# Fitting a minibinder to a DjlA N-terminal domain protein

The binder covers a mostly helical surface, where small hydrophobic side chains lie among lysines and glutamates, bordered by a proline-containing loop and the chain's C-terminus. This surface belongs to a co-chaperone DjlA N-terminal domain-containing protein from Enterobacterales. All the complexes here are models, and the binding outcomes are predictions drawn from them, not measurements.

Target sequence: MFGMFKKKTAAVKVELKKVENRDLMEAIVGGCLLVAAADGEIEKEETAKLDQLLRSNPRLSHYGNEITSLITRFTEQLEAGFRIGRMNILREIEDIKNDPKEAEEVFVNMLTIAEADGEIEPEEQKVLEEVGRLLGLRVEDYI

Starting binder, 94 residues: SATVAFLARQVEELRKAGSGTPALLRRAKIIFTQIAIAISPDEDNIELVGDEDDDLVEAFREDIRQYEQLKQQLIDRNPELREFEAARDARRAQ

Structure prediction before any mutation:
Amino acid sequence: MFGMFKKKTAAVKVELKKVENRDLMEAIVGGCLLVAAADGEIEKEETAKLDQLLRSNPRLSHYGNEITSLITRFTEQLEAGFRIGRMNILREIEDIKNDPKEAEEVFVNMLTIAEADGEIEPEEQKVLEEVGRLLGLRVEDYI
Amino acid sequence: SATVAFLARQVEELRKAGSGTPALLRRAKIIFTQIAIAISPDEDNIELVGDEDDDLVEAFREDIRQYEQLKQQLIDRNPELREFEAARDARRAQ
Repeated sequence: MFGMFKKKTAAVKVELKKVENRDLMEAIVGGCLLVAAADGEIEKEETAKLDQLLRSNPRLSHYGNEITSLITRFTEQLEAGFRIGRMNILREIEDIKNDPKEAEEVFVNMLTIAEADGEIEPEEQKVLEEVGRLLGLRVEDYI
Repeated sequence: SATVAFLARQVEELRKAGSGTPALLRRAKIIFTQIAIAISPDEDNIELVGDEDDDLVEAFREDIRQYEQLKQQLIDRNPELREFEAARDARRAQ
């Protein structure tokens, strides 16, 4: 009870909530990396570009260097065994599949990466369709 | 808010690009969806912190208004975007 003052909570600070669920952040990073590596190659220029895009995302920027570390870890897994590394990333994505809002956010971030050059390549389309089946989402509903 | 302002600038860049090429339409649909996720009132994406008074509410409202104006300009030029938004709204109402 605030005693003699009227509530200062009438002054409402409206602020977009940053992602607090670390599993969601990991799914976003992993999904975007799968798109970037869709042709089976992982170039340093592409992972650096991805890192910059994800760290500049206002919903994720508070993770900072953790995003860079995660990109490095997933990249090392893919380089050590692409099929196994890919399956590990898909499992991270599956961990959030039962929250429809989180699933949609993962998918939309992946679409952003795939569309960044103005065209979605066939290999990227296959990744989007596979993750879409996993998440219950369809590419055609978003583009 | 910084997020809405950031994404509103992306919409402005699309508006300046002009014609509704397939690439522009794809990019706009993605941005519209990103903003709908970020500012959904039924979701945990908005944090209300009772501290600043009218200034923060006014800034947020102005950012949303600017975004909606830019979005409407794109929709007016590209009826496919209007159909896209209607379809998204119908899916979310289920």

Binder helix 2 lays I30, T33, Q34 and I37 along the target helix bearing V108 and T112, while its R26 and R27 pair with target E115. In helix 1, T3 and F6 meet target P58. Binder L48, V57 and F60 gather around target V14, and F84 in helix 4 rests against target Y142. Replacements always refer to the binder.

## Design 1: D44E and E52G

With D44E and E52G, predicted binding is essentially unchanged. Position 44 in helix 2 only grazes target K17 with either acid. Loop residue E52 has no steady partner, and glycine merely brushes target A11. Binder I46 picks up target V14 to no clear benefit, so the starting sequence remains the working design.

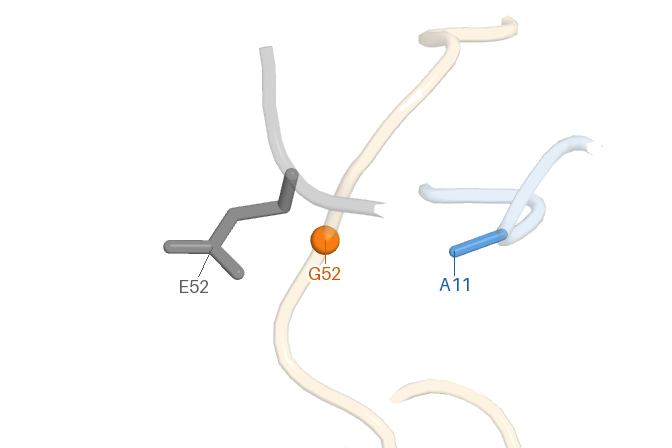
E52G near target A11, with the old side chain in gray, the new residue in orange and the target in blue. Only one of the repeated predictions is pictured each time, with dashes for its possible hydrogen bonds; a bond that most other predictions lack is treated as absent in the text.

## Design 2: F6W and D63E

F6W and D63E give a predicted gain. In helix 1, phenylalanine lies against target P58, whereas tryptophan also reaches target L16. Position 63 in helix 3 makes no lasting contact either way, so the broader ring covering more nonpolar surface is the likelier cause, though neither replacement is tested alone. Binder V57 loses target V12 and binder R91 loses target D141. Both replacements enter the working design.

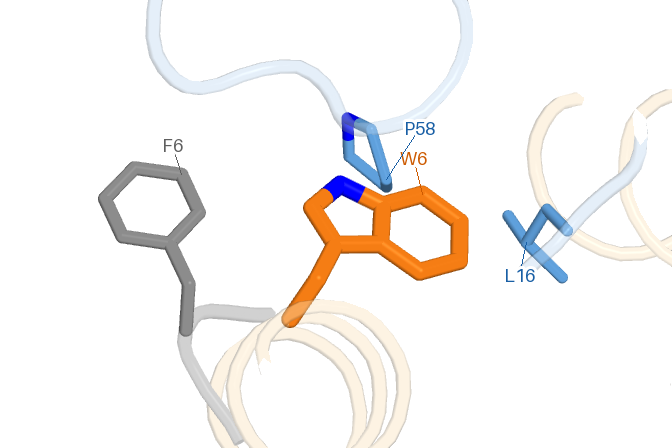
F6W beside target L16 and P58.

## Design 3: W6I, R26N, T33F and L48D

The combination of W6I, R26N, T33F and L48D is predicted to bind far worse and is dropped. In the working design, binder W6 covers target L16 and P58. Along helix 2, R26 meets target I143, T33 sits against target V108 and Y142, and L48 touches target K13. The variant cannot be placed reliably, so its contacts are unknown. Phenylalanine may crowd the threonine's site, and the other replacements may give up packing.

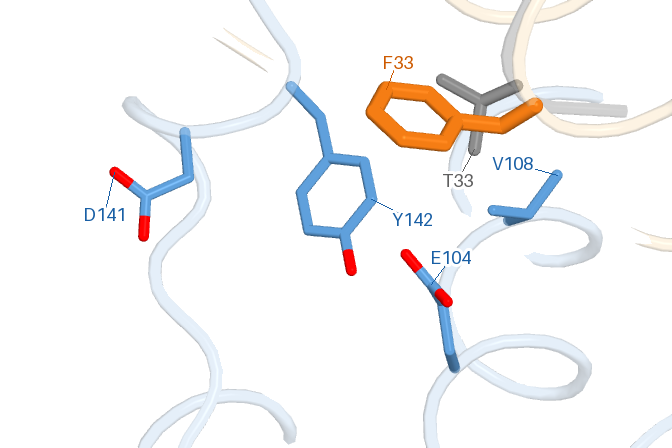
T33F among target E104, V108, D141 and Y142.

## Design 4: D53F and F60A

D53F with F60A brings a large predicted loss, and neither is kept. Loop residue D53 has no steady contact, but F60 in helix 3 leans on target V14. No trustworthy arrangement emerges for the variant. Cutting the ring back to a methyl plausibly uncovers the valine or loosens the binder's own core, although a phenylalanine in the loop could also do harm.

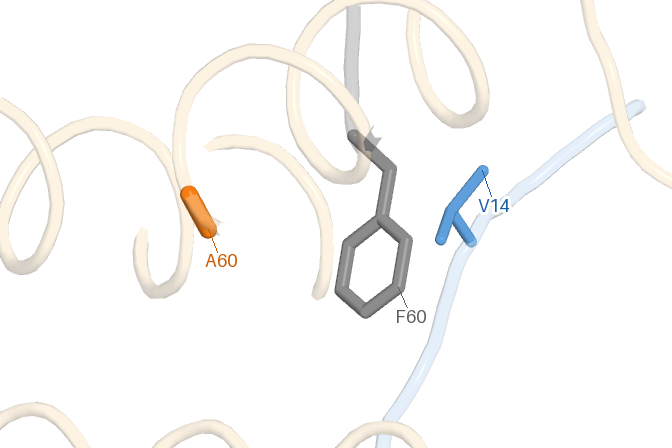
F60A near target V14, with the variant laid onto the earlier design's pose.

## Design 5: R26Y, L48W, V57L and R91H

After R26Y, L48W, V57L and R91H, predicted binding is much worse, and the working design stands. Beforehand, R26 and L48 in helix 2 contact target I143 and K13, respectively. V57 in helix 3 just reaches target V14, as R91 in helix 4 does target D141. Bulky rings at 26 and 48 may not fit, but the modeled complex is too uncertain to assign blame.

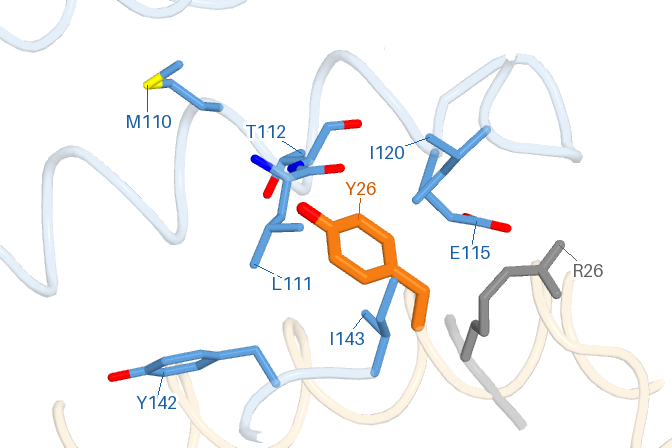
R26Y, overlaid on the earlier design's pose, near target L111, E115 and I143.

## Design 6: R88Y

R88Y alone produces a large predicted gain. The arginine in helix 4 has no stable partner, while tyrosine lies against target E104 and hydrogen-bonds to it. Arginine might seem the natural match for glutamate, but a rigid ring with a hydroxyl can offer both a packing surface and a well-placed donor.

The binder also shifts. Its A2, T3 and W6 gain target P58, R59 and N57, respectively, as T3 and W6 leave target L16, and its R27 loses the salt bridge to target E115. Some of the benefit may come from this reseating. Y88 is carried forward.

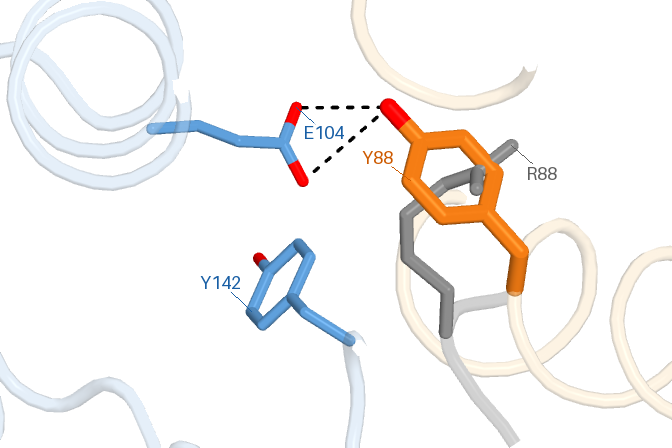
R88Y beside target E104 and Y142.

## Design 7: T3V, A17M, I37L and P41E

Together, T3V, A17M, I37L and P41E make a design predicted to bind better. In helix 1, valine keeps threonine's contact with target R59 and adds target P58, while position 17 stays off the interface. In helix 2, leucine covers target E104, E105 and V108, as isoleucine does. P41 only skims target R59, but glutamate forms a salt bridge with it, despite lying near target E105.

Elsewhere, binder W6 gains target R59, binder S40 hydrogen-bonds to target K101, and binder R27 regains target E115. Removing a proline may also steady the helix, but the credit cannot be divided. All four join the working design.

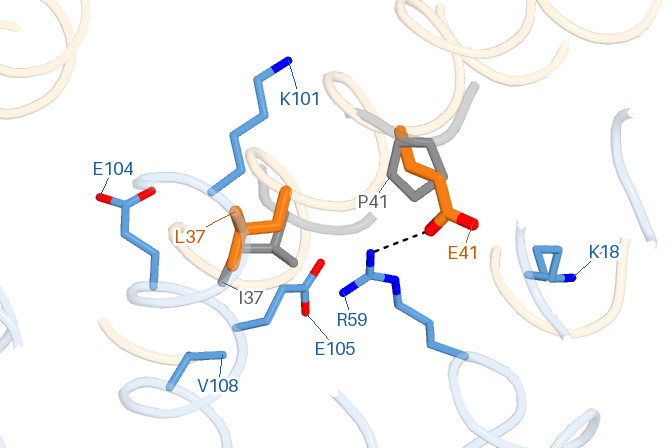
I37L and P41E with target R59, K101, E104, E105 and V108.

## Design 8: L37I, N45D, A59S and F60Y

L37I, N45D, A59S and F60Y leave the prediction about level and are not adopted. Isoleucine keeps leucine's partners. Position 45 in helix 2 trades packing against target V14 for a salt bridge to target K17. In helix 3, Y60 retains only a glancing contact with target V14, and position 59 remains unengaged. New charge pairing may offset the reduced cover of the valine.

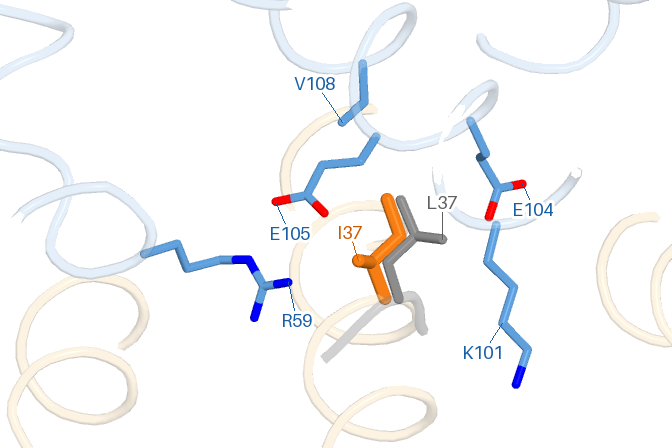
L37I against target E104, E105 and V108.

## Design 9: K29R and L37I

Pairing K29R with L37I makes little predicted difference, so the working design is unchanged. Arginine in helix 2 preserves lysine's packing and backbone hydrogen bond at target I143, though not its contact with target Y142. Position 37 keeps its neighbors, and binder E41 switches from target R59 to target K17. Either long, basic side chain seems to suit the target's C-terminus.

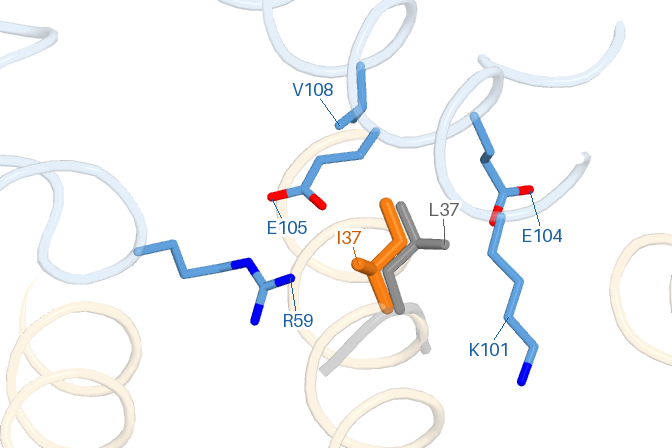
L37I with target K101, E104, E105 and V108.

## Design 10: A23Y, R26K, L37R and A38E

A23Y, R26K, L37R and A38E, all in helix 2, result in a predicted loss and are set aside. Tyrosine contacts target G118 and E119 more fully than alanine. Lysine keeps target I143 but lacks arginine's salt bridges to target E115 and E119 and its hydrogen bond to the target G118 backbone.

Binder R37 pairs with target E104 and E105 but abandons target V108, which binder T33 also loses as the binder moves. Position 38 exchanges packing against target R59 for a salt bridge to target K17. The new ion pairs apparently cannot repay the lost hydrophobic cover and arginine network.

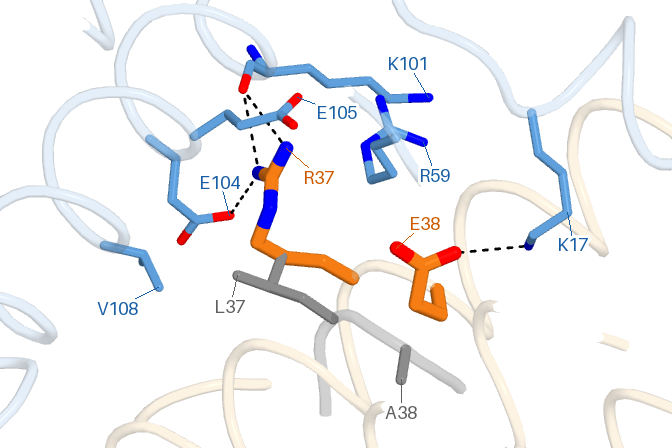
L37R and A38E among target K17, R59, E104, E105 and V108.

## Design 11: K29I and R92L

With K29I and R92L, the binder is predicted to bind far worse, and both are discarded. Binder K29 lies along target Y142 and I143, donating a hydrogen bond to the latter's backbone that an isoleucine side chain cannot supply. R92 in helix 4 sits near target K101, so removing its charge might have been expected to help. That casts suspicion on K29I, but there is no dependable model of the complex to confirm it.

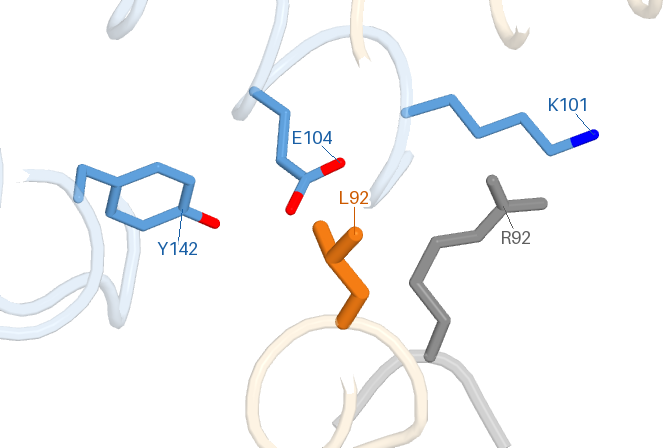
R92L, superimposed on the earlier design's pose, near target K101, E104 and Y142.

## Design 12: R27E and D53L

R27E and D53L lead to a steep predicted loss and go no further. In the working design, R27 in helix 2 pairs with target E115, and loop residue D53 rests against target K7. The variant finds no convincing placement. A glutamate at 27 would face another acid, making repulsion a reasonable guess, while leucine removes a negative charge beside a target lysine.

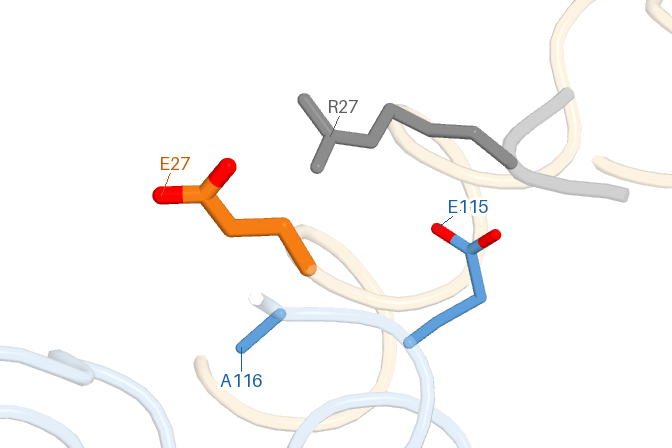
R27E near target E115 and A116, with the variant placed in the earlier design's pose.

## Design 13: E41D and E52G

For E41D and E52G, predicted binding holds roughly steady. Aspartate keeps the salt bridge to target R59 and adds target K101, still close to target E105. Glycine gives up the loop's salt bridge to target K13, while binder D51 finds target K6. These exchanges may cancel, and neither replacement is retained.

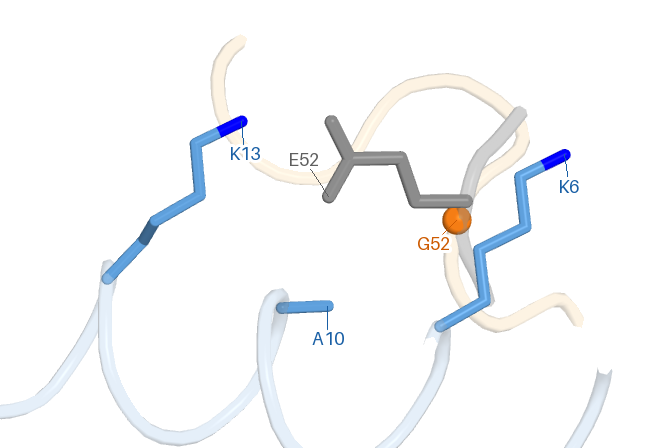
E52G beside target K6, A10 and K13.

## Design 14: R27K and L37I

R27K plus L37I yields neither a predicted gain nor a loss, leaving the working design as it is. Lysine swaps arginine's salt bridge with target E115 for packing and a hydrogen bond to that residue's backbone. Isoleucine again covers target E104, E105 and V108. Both sites seem to tolerate a change of shape that preserves their chemistry.

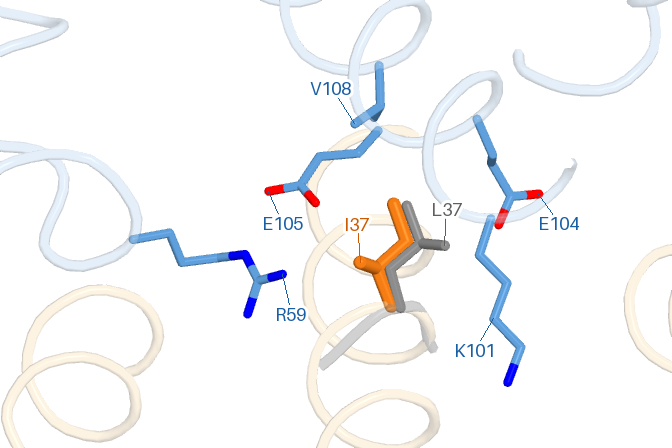
L37I alongside target E104, E105 and V108.

## Design 15: D55E

The D55E design is predicted to bind about as well as the working design and is not taken up. Either acid in helix 3 forms a salt bridge with target K7, whose flexible side chain presumably accommodates the extra methylene.

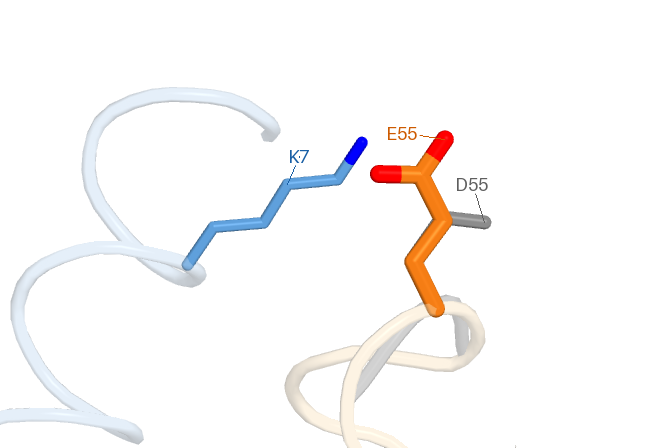
D55E next to target K7.

## Design 16: W6P, L37N, E41S and V49W

W6P, L37N, E41S and V49W incur a large predicted loss and are rejected. Tryptophan at 6 spans target N57, P58 and R59, whereas proline scarcely reaches P58 and may distort helix 1. Asparagine at 37 makes only faint contact around target V108. Serine at 41 replaces the salt bridge to target R59 with a hydrogen bond, and position 49 in helix 2 moves from target A10 to target K17. Lost packing at 6 and 37 is a plausible cause, though neither is isolated.

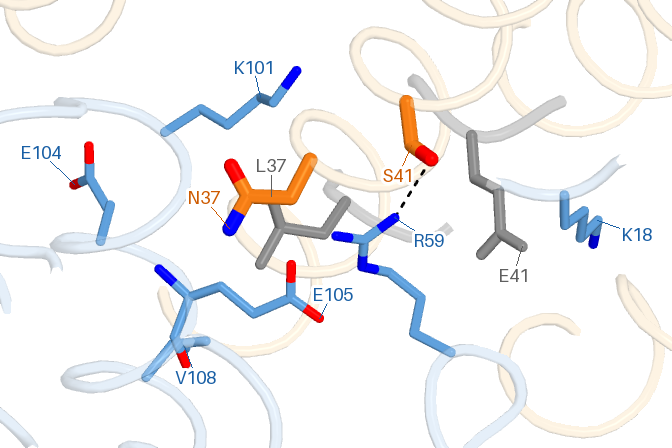
L37N and E41S with target R59, K101, E104, E105 and V108.

## The final design: T3V, F6W, A17M, I37L, P41E, D63E and R88Y

Design 7 is the best overall, predicted to bind far better than the starting binder, and its interface is modeled with confidence.

Final sequence: SAVVAWLARQVEELRKMGSGTPALLRRAKIIFTQIALAISEDEDNIELVGDEDDDLVEAFREEIRQYEQLKQQLIDRNPELREFEAAYDARRAQ

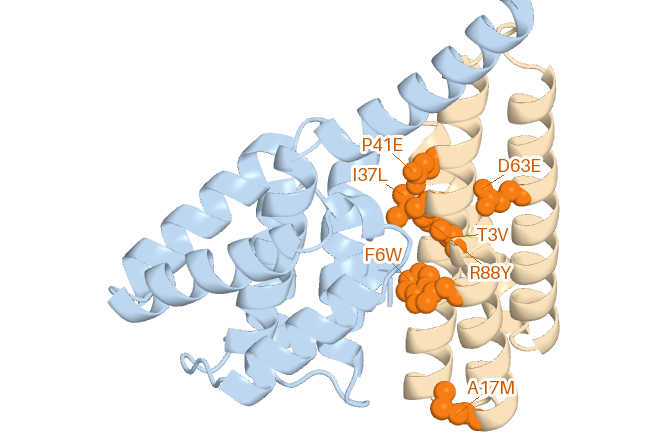
The whole final complex, with the target pale blue, the binder pale orange and side chains that differ from the start as orange spheres.

## What this target wants from a binder

The predictions favor a central helix with compact side chains at binder positions 30, 33 and 37 covering the target around V108 and L111. Leucine and isoleucine both appear to serve at 37. Aromatic binder residues flank this strip: W6 on the target's P58 loop, F60 against target V14, and Y88 against target E104. Only Y88 has a predicted gain traced to a single replacement.

Around the edges, the models favor basic binder residues at 26, 27 and 29, facing target E115, E119 and the C-terminus. Acids at binder 41 and 55 suit nearby basic target residues, and their length seems to matter little.

The predictions disfavor designs that put a charged or polar residue at 37, reverse the charge at 27, remove the donor at 29, strip the rings from 6 or 60, or add bulk at 26, 33 or 48. Each of these warnings comes from combined replacements, so the individual causes remain inferences.